# A two-helix minibinder on a lysine-rich histidine kinase surface

## The histidine site and the starting interface

The most distinctive feature of this site is a histidine on a helix, with a second histidine one turn away and lysines all around. It belongs to a histidine kinase from *Tenacibaculum*, possibly a single domain of it. The binder was a 91-residue minibinder whose two long helices lay across the target's helices.

Target sequence: MIQPNLTYIQKLANGDKDFEQQLLAVIQKEFPTEKTLYFNLLKEKKYNELAELIHKIKHKFTILGLEKETILASNFEKDIKEQNFNLQEKFETILNTISDFLTTI

Starting binder sequence: SRPLTREEELEQEEAHIIEMIRDLKEDIEELKEEVEEKLGEVEELLGNPSKELVDRIITLILKIAMYPFLIVEGKKMLREVRRQLREERAQ

In silico complex, binder last:
Amino acid sequence: MIQPNLTYIQKLANGDKDFEQQLLAVIQKEFPTEKTLYFNLLKEKKYNELAELIHKIKHKFTILGLEKETILASNFEKDIKEQNFNLQEKFETILNTISDFLTTI
Amino acid sequence: SRPLTREEELEQEEAHIIEMIRDLKEDIEELKEEVEEKLGEVEELLGNPSKELVDRIITLILKIAMYPFLIVEGKKMLREVRRQLREERAQ
């Protein structure tokens, strides 16, 4: 599995460090809340809302350079609507990897 | 369950990139709608919005800047996958 990275954020910011930090701040503010909500919706078995949340979370996978993991998230999003949890453990591993990455930057 | 051929792997990658671009386009429209709603709230408050409302608007604007960039990168990936598919099919 490739590690999360800032390549896309840095390309978008194009050398503007303040803009780069603003973009990163969006992810650092939203991701912990989204991760917490993911586990809450899963526990409450609100699978349609969970699929909608996974849809939004996967864009953070993309911006952090996790292209194959974005595909996994799209498949899990579809599986959740059928109450198929085969990809759950792998998806949650990606969430934890992103959390760890965000603490190091 | 046989392994996919190189061509089949590329076709699956192409389909995923197309889906990602479509999803991003739809989500951009949703972000724009939310910005309009939040700007309407600023007007209702006679231009005196809370800090939380201002922060939300800024976040939405930053996402509206990010997502089109992801579409551009996705289109670059799509062109490369399609180039590789043409090479694979020509063998």

The distinctive histidine is the target's His59, and its neighbor is His55. In the starting design, the binder's Asp27 hydrogen-bonded to both, while its Leu24 and Tyr67 lay against His59. Further along binder helix 2, Leu62, Met66, Phe69 and Leu70 covered a nonpolar patch that included the target's Leu12, Phe19, Leu23, Val26 and Ile63. Acidic binder residues paired with target lysines around the edge.

Every structure and every binding effect described here is a structure prediction model's reasonable guess, not a laboratory measurement. Each design was compared with the working design, the best found up to that point, and replaced it only if predicted to do better.

## The nonpolar face of helix 2

The first design combined p.Met66Ala, p.Leu70Met and p.Glu73Leu, all on binder helix 2. It was predicted to bind more weakly than the starting design. Met66 had filled space among the target's Leu12, Leu23, Val26 and Ile63, whereas Ala66 made only marginal contact with the two leucines. Met70 kept Thr62 and Ile63 and added His59, but Leu73 gave up the salt bridge to Lys11. The smaller side chain and the lost charge pair probably both cost something, though their shares can't be separated.

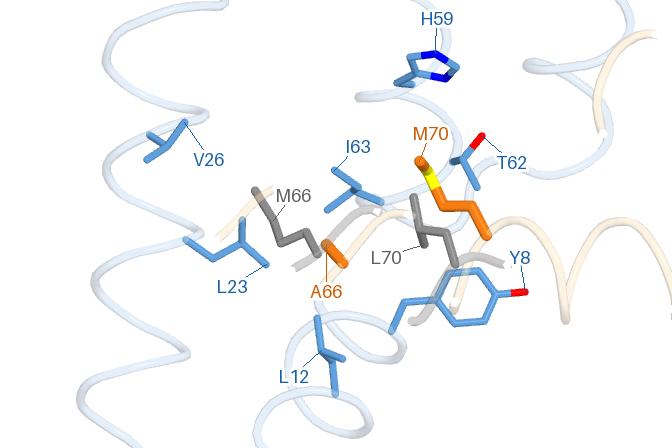
Close-up of p.Met66Ala and p.Leu70Met, with the old side chains in gray, the new ones in orange and target residues including Leu12, Leu23, Val26 and Ile63 in blue. The close-ups each come from a single predicted structure, whose polar contacts are dashed; the text follows the consensus of the predictions, so the two can differ.

## Asp27 and the histidine pair

The next design carried p.Asp27Met on binder helix 1. The mutation was predicted to destabilize the complex severely. Asp27 had hydrogen-bonded to the target's His55 and His59; with Met27, the model could no longer place the binder with confidence. Methionine can't replace those hydrogen bonds or the negative charge, which is a likely reason on such a basic surface.

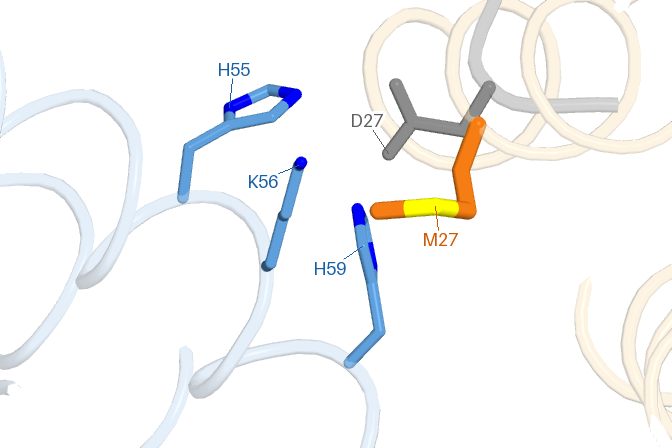
Close-up of p.Asp27Met with the target's His55, Lys56 and His59.

The same position then received p.Asp27Ile, and predicted binding was again greatly reduced. The starting contacts were those just described, and the model once more gave no dependable placement. Isoleucine differs from methionine in shape but shares its lack of charge and hydrogen-bonding groups, so polarity seems to matter here more than bulk.

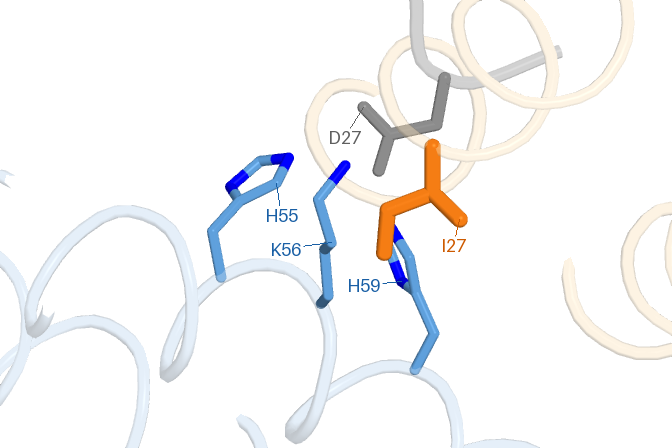
Close-up of p.Asp27Ile, laid onto the earlier design's pose, with the target's His55, Lys56 and His59.

## Around His59 and Thr62

A further design joined p.Leu24Tyr on helix 1 to p.Ala65Met and p.Leu70Phe on helix 2. The modelled interaction got weaker. On paper the contacts looked richer: Tyr24 stayed against the target's His59 and gained hydrogen bonds to His59 and Thr62, Met65 reached Phe19, and Phe70 still covered Thr62 and Ile63. Leu62, however, lost its contact with Val26. The contacts don't settle why the balance was unfavorable, and none of the three mutations can be blamed alone.

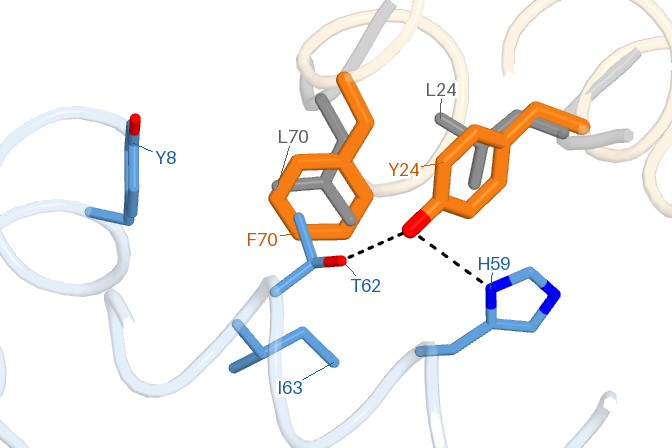
Close-up of p.Leu24Tyr and p.Leu70Phe with the target's Tyr8, His59, Thr62 and Ile63.

## Asp27, Leu62, Lys63 and Tyr67

The next design paired p.Asp27Glu with p.Leu62Ser. It was predicted to bind worse, and neither new side chain had a reliable position against the target. Glu27 kept the negative charge on a longer side chain. Ser62 replaced a leucine that had nestled among Phe19, Gln22, Leu23 and Val26, and so small and polar a residue probably suits that patch poorly. Which change did more remains open.

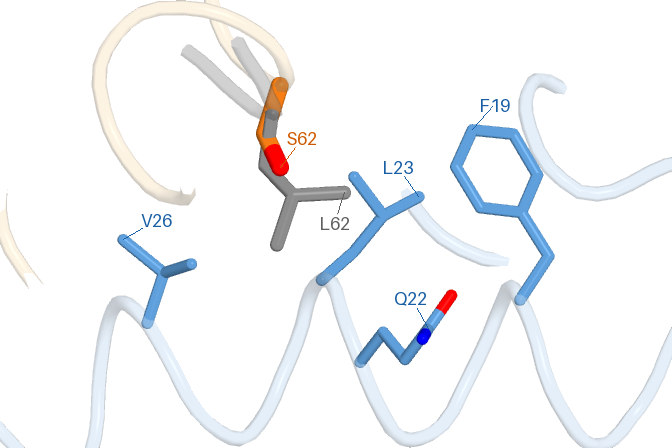
Close-up of p.Leu62Ser, laid onto the earlier design's pose, with the target's Phe19, Gln22, Leu23 and Val26.

One residue along, p.Lys63Ile was tested alone, and the complex was predicted to be strongly destabilized. Lys63 had touched the target's Val26 and formed a salt bridge with Glu30, despite sitting near the like-charged Lys60. Isoleucine could still offer a nonpolar surface to Val26 but had no charge for Glu30, so the lost salt bridge is the likelier problem. The model lost its confident docking.

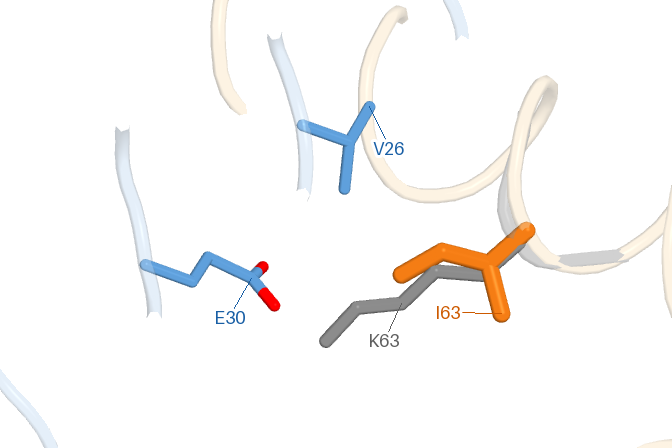
Close-up of p.Lys63Ile, laid onto the earlier design's pose, with the target's Val26 and Glu30.

The following design carried p.Tyr67Leu, also on helix 2. Predicted binding fell steeply. Tyr67 had rested against the target's His59, and with Leu67 the binder had no trustworthy placement. Leucine is nonpolar but has no aromatic ring, which suggests that the ring mattered beside the histidine.

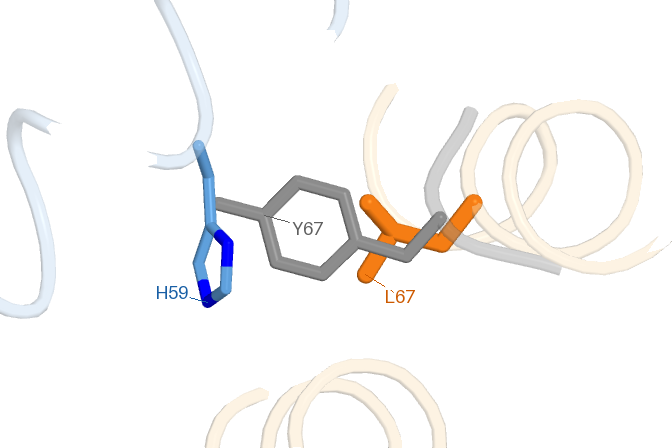
Close-up of p.Tyr67Leu, laid onto the earlier design's pose, with the target's His59.

## From Glu30 to Tyr8 along helix 2

Three helix 2 mutations came next: p.Arg56Glu, p.Phe69Tyr and p.Leu70Val. Together they were predicted to make binding weaker. Arg56 had bridged to the target's Glu30, and the acidic Glu56 held no lasting contact. Tyr69 kept Leu12 but lost Tyr8 and Lys11, while Val70 gained Tyr8 and kept Thr62 and Ile63. Placing Glu56 near Glu30 set like charges against each other, a plausible but unisolated cause.

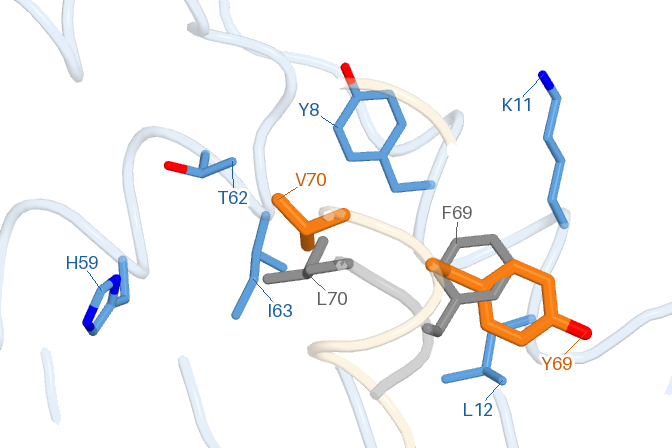
Close-up of p.Phe69Tyr and p.Leu70Val with target residues including Tyr8, Lys11, Leu12 and Ile63.

With p.Leu62Phe, the next design stayed nonpolar at position 62. Even so, it was predicted to bind far more weakly. The leucine's contacts with the target's Phe19, Gln22, Leu23 and Val26 gave way to an uncertain pose. Phenylalanine is larger, so the pocket may simply have had no room for it.

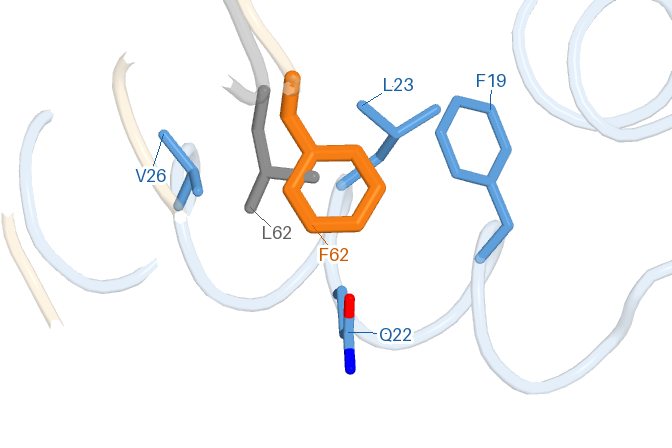
Close-up of p.Leu62Phe with the target's Phe19, Gln22, Leu23 and Val26.

## Positions 33 and 52

The next design combined p.Glu33Val on helix 1 with p.Glu52Pro near the start of helix 2. It was predicted to bind better, and both mutations were carried into the working design. Neither position had a steady target contact before or after. The interface therefore doesn't explain the gain; an effect on the binder's own fold is possible, but nothing here shows it.

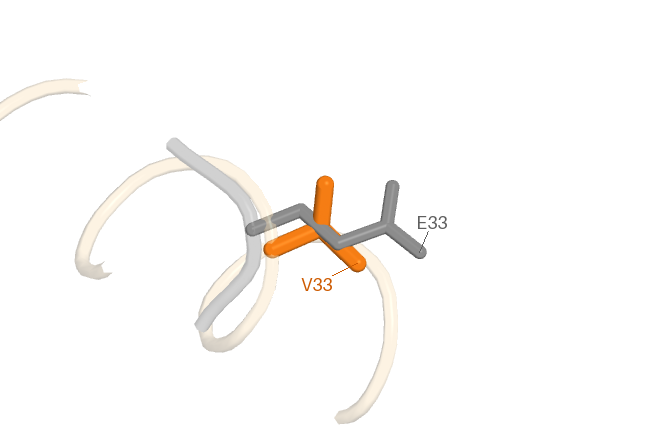
Close-up of p.Glu33Val, where no target residue lies close enough to be drawn.

## The center of helix 2

On this updated background, p.Thr59Asn and p.Leu62Arg were introduced together. The pair was predicted to be highly destabilizing. Thr59 had touched the target's Val26, and Leu62 had occupied its usual patch by Phe19, Gln22, Leu23 and Val26; neither replacement could be placed confidently. A charged arginine is a poor match for mostly nonpolar surroundings, although Asn59 may have contributed.

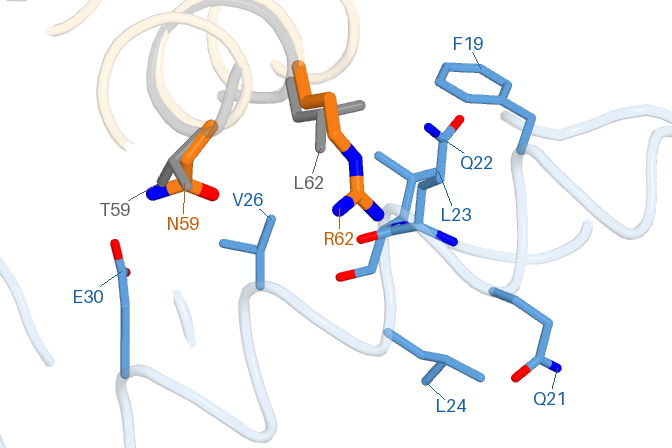
Close-up of p.Thr59Asn and p.Leu62Arg, laid onto the earlier design's pose, with target residues including Phe19, Leu23, Val26 and Glu30.

Then p.Tyr67Leu was modelled again, now with Val33 and Pro52 present. The modelled interaction was once more much weaker. Tyr67 had kept its place against the target's His59, and Leu67 again left the docking unresolved. The changed background did not remove the apparent need for an aromatic ring.

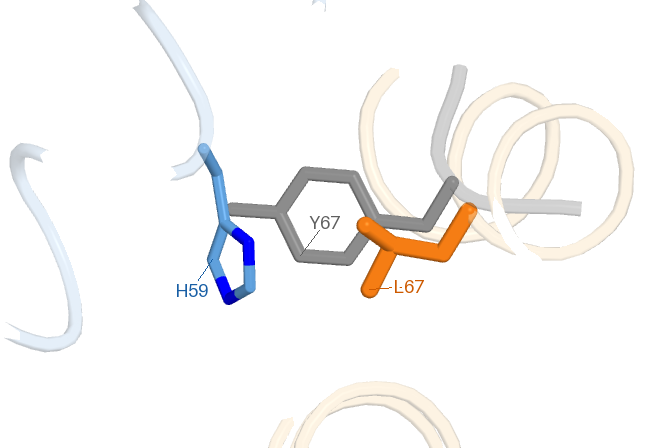
Close-up of p.Tyr67Leu in the updated working design, with the target's His59.

Position 70 was next, with p.Leu70Ser as a single mutation. It was predicted to cause a large loss of binding. Leu70 had covered the target's Thr62 and Ile63, and the serine version had no confident arrangement. Serine is smaller and more polar, so it probably left Ile63 poorly covered.

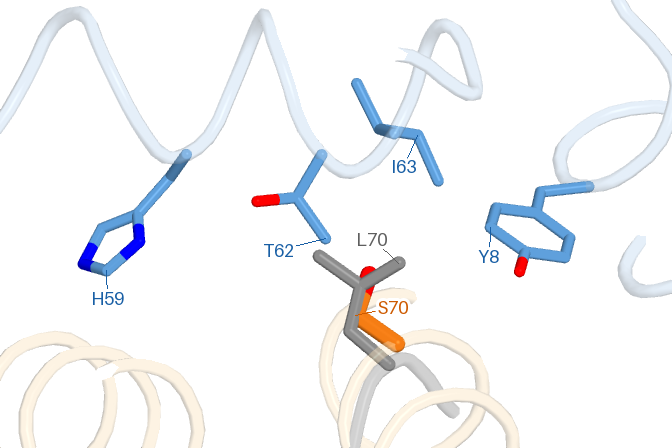
Close-up of p.Leu70Ser, laid onto the earlier design's pose, with the target's Tyr8, His59, Thr62 and Ile63.

A triple design followed, with p.Leu62Tyr, p.Leu70Ala and p.Glu73His. Its predicted binding was drastically reduced. The working design had leucines on the nonpolar patch and Glu73 bridged to the target's Lys11; none of the replacements had a dependable position. Tyr62 was bulkier, Ala70 smaller, and His73 lacked the negative charge, but their effects can't be told apart.

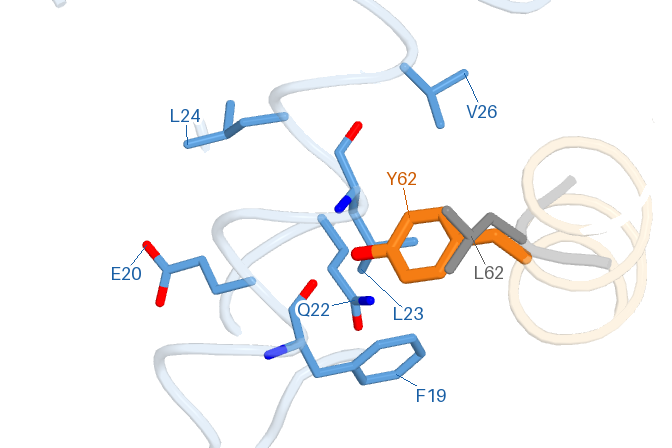
Close-up of p.Leu62Tyr, laid onto the earlier design's pose, with target residues including Phe19, Gln22, Leu23 and Val26.

Position 67 returned with p.Tyr67Arg. This, too, was predicted to weaken the complex greatly. Arginine removed the aromatic ring that had faced the target's His59 and brought positive charge to a surface already crowded with lysines. Either change could account for the lost confidence in the pose.

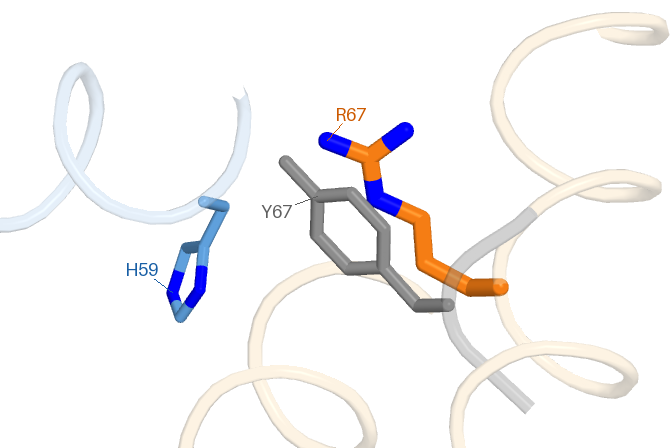
Close-up of p.Tyr67Arg with the target's His59.

## Position 20 on helix 1

The next design carried p.Met20Arg on helix 1. It was predicted to bind much more tightly, and became the working design. Met20 had only grazed the target's Thr62 and Thr70. Arg20 settled against Thr62 and formed a salt bridge with Glu67, an acidic residue on this otherwise basic surface. That new pairing of opposite charges is the likely source of the gain.

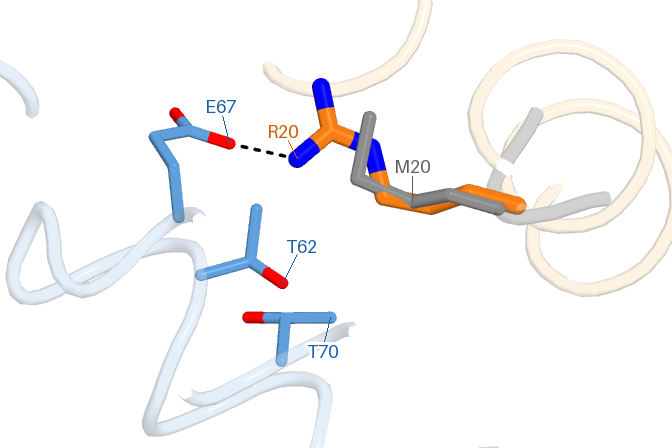
Close-up of p.Met20Arg with the target's Thr62, Glu67 and Thr70.

## Helix 2 beside Leu12 and Tyr8

Next came p.Val54Ala, p.Ala65Ile and p.Pro68Lys, all on helix 2. Together they were predicted to stabilize the complex, and all three were kept. Ala65 had made slight contact with the target's Leu12 and Phe19; Ile65 sat more firmly on Leu12. Positions 54 and 68 had no steady contact in either version. Elsewhere, Arg56 lost its salt bridge to Glu30, Leu62 lost Leu23 and Met66 lost Leu12. The contacts thus changed in both directions, and the gain can't be assigned to one mutation.

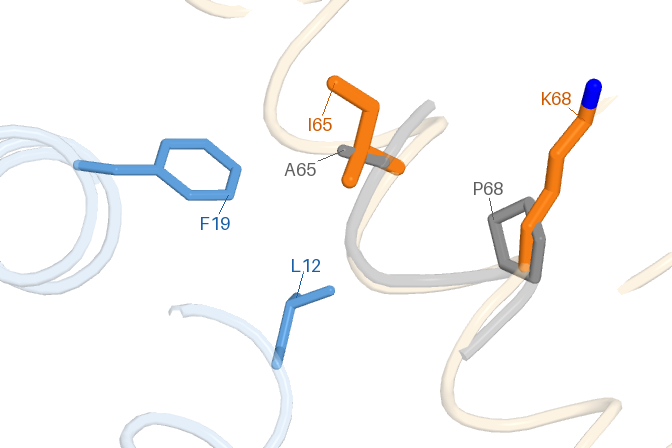
Close-up of p.Ala65Ile and p.Pro68Lys with the target's Leu12 and Phe19.

Against that background, p.Asp23Glu, p.Phe69Met and p.Leu70Gln were combined. The trio was predicted to bind far worse. Asp23 had touched the target's His55 and paired with Lys58, Phe69 had covered Tyr8, Lys11 and Leu12, and Leu70 had met Tyr8, Thr62 and Ile63. All of this became uncertain. Polar Gln70 was probably unwelcome on the nonpolar patch, but the other two mutations may have added to the damage.

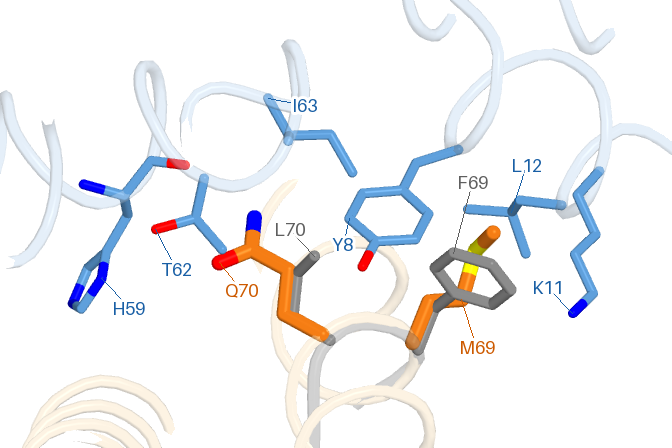
Close-up of p.Phe69Met and p.Leu70Gln, laid onto the earlier design's pose, with target residues including Tyr8, Lys11, Leu12 and Ile63.

Finally, p.Phe69Ile was examined alone. Predicted binding was reduced, though less drastically than in the preceding design. Ile69 still touched the target's Leu12 but lost Tyr8 and Lys11, while Leu62 regained Leu23. The smaller, non-aromatic side chain probably covered less of the surface that phenylalanine had reached.

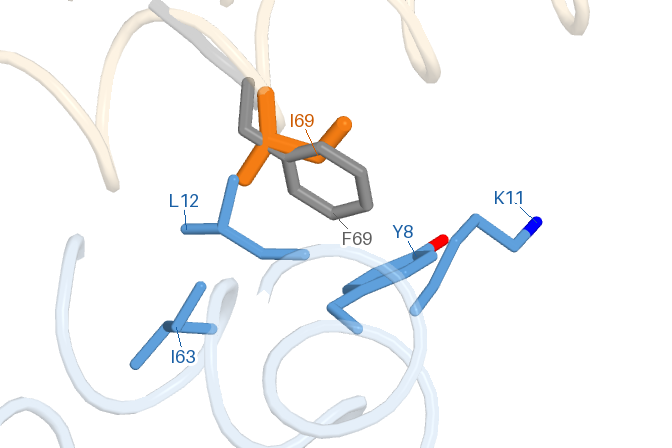
Close-up of p.Phe69Ile with the target's Tyr8, Lys11, Leu12 and Ile63.

The best design overall was therefore the one carrying p.Met20Arg, p.Glu33Val, p.Glu52Pro, p.Val54Ala, p.Ala65Ile and p.Pro68Lys. It was predicted to bind far better than the starting design, with a confidently modelled interface.

Final binder sequence: SRPLTREEELEQEEAHIIERIRDLKEDIEELKVEVEEKLGEVEELLGNPSKPLADRIITLILKIIMYKFLIVEGKKMLREVRRQLREERAQ

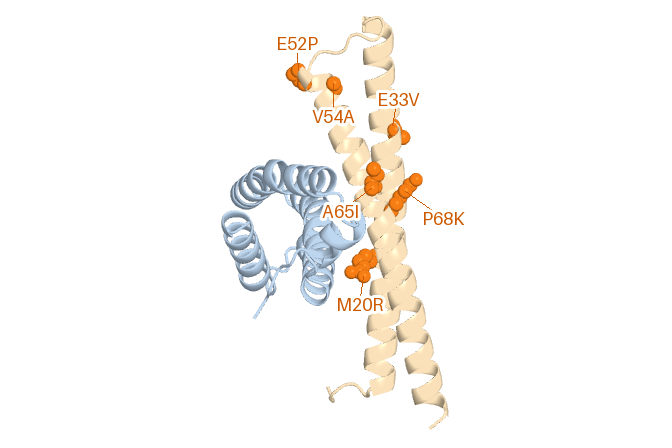
The whole final complex, with the target in pale blue, the binder in pale orange and the side chains that differ from the start shown as orange spheres.

## What this target wants from a binder

The predictions favored a binder that met the target's histidines with an acid and an aromatic ring. At position 27, aspartate was preferred over uncharged methionine or isoleucine; glutamate also did worse, but only alongside p.Leu62Ser. At position 67, tyrosine beside His59 was favored over leucine and arginine.

The nonpolar patch called for closely matched side chains. Leucine at position 62 outperformed phenylalanine alone, and serine, arginine and tyrosine in combinations. Leucine was also favored at position 70, where serine alone was very costly; other replacements there were tested only in company. Phenylalanine at position 69 was preferred over isoleucine, with less certain evidence against tyrosine and methionine. Methionine at 66 looked useful, but its alanine replacement was never isolated.

Charge had to match locally. Lysine at position 63 suited Glu30, and arginine at position 20 suited Glu67. Acids at positions 23 and 73 paired with Lys58 and Lys11, though their replacements came only in combinations. The predictions advise against giving up these pairings, putting small or polar residues into the nonpolar patch, or assuming that a bulkier side chain will fit. The gains from mutations away from the contact surface are worth remembering, but their cause remains unknown.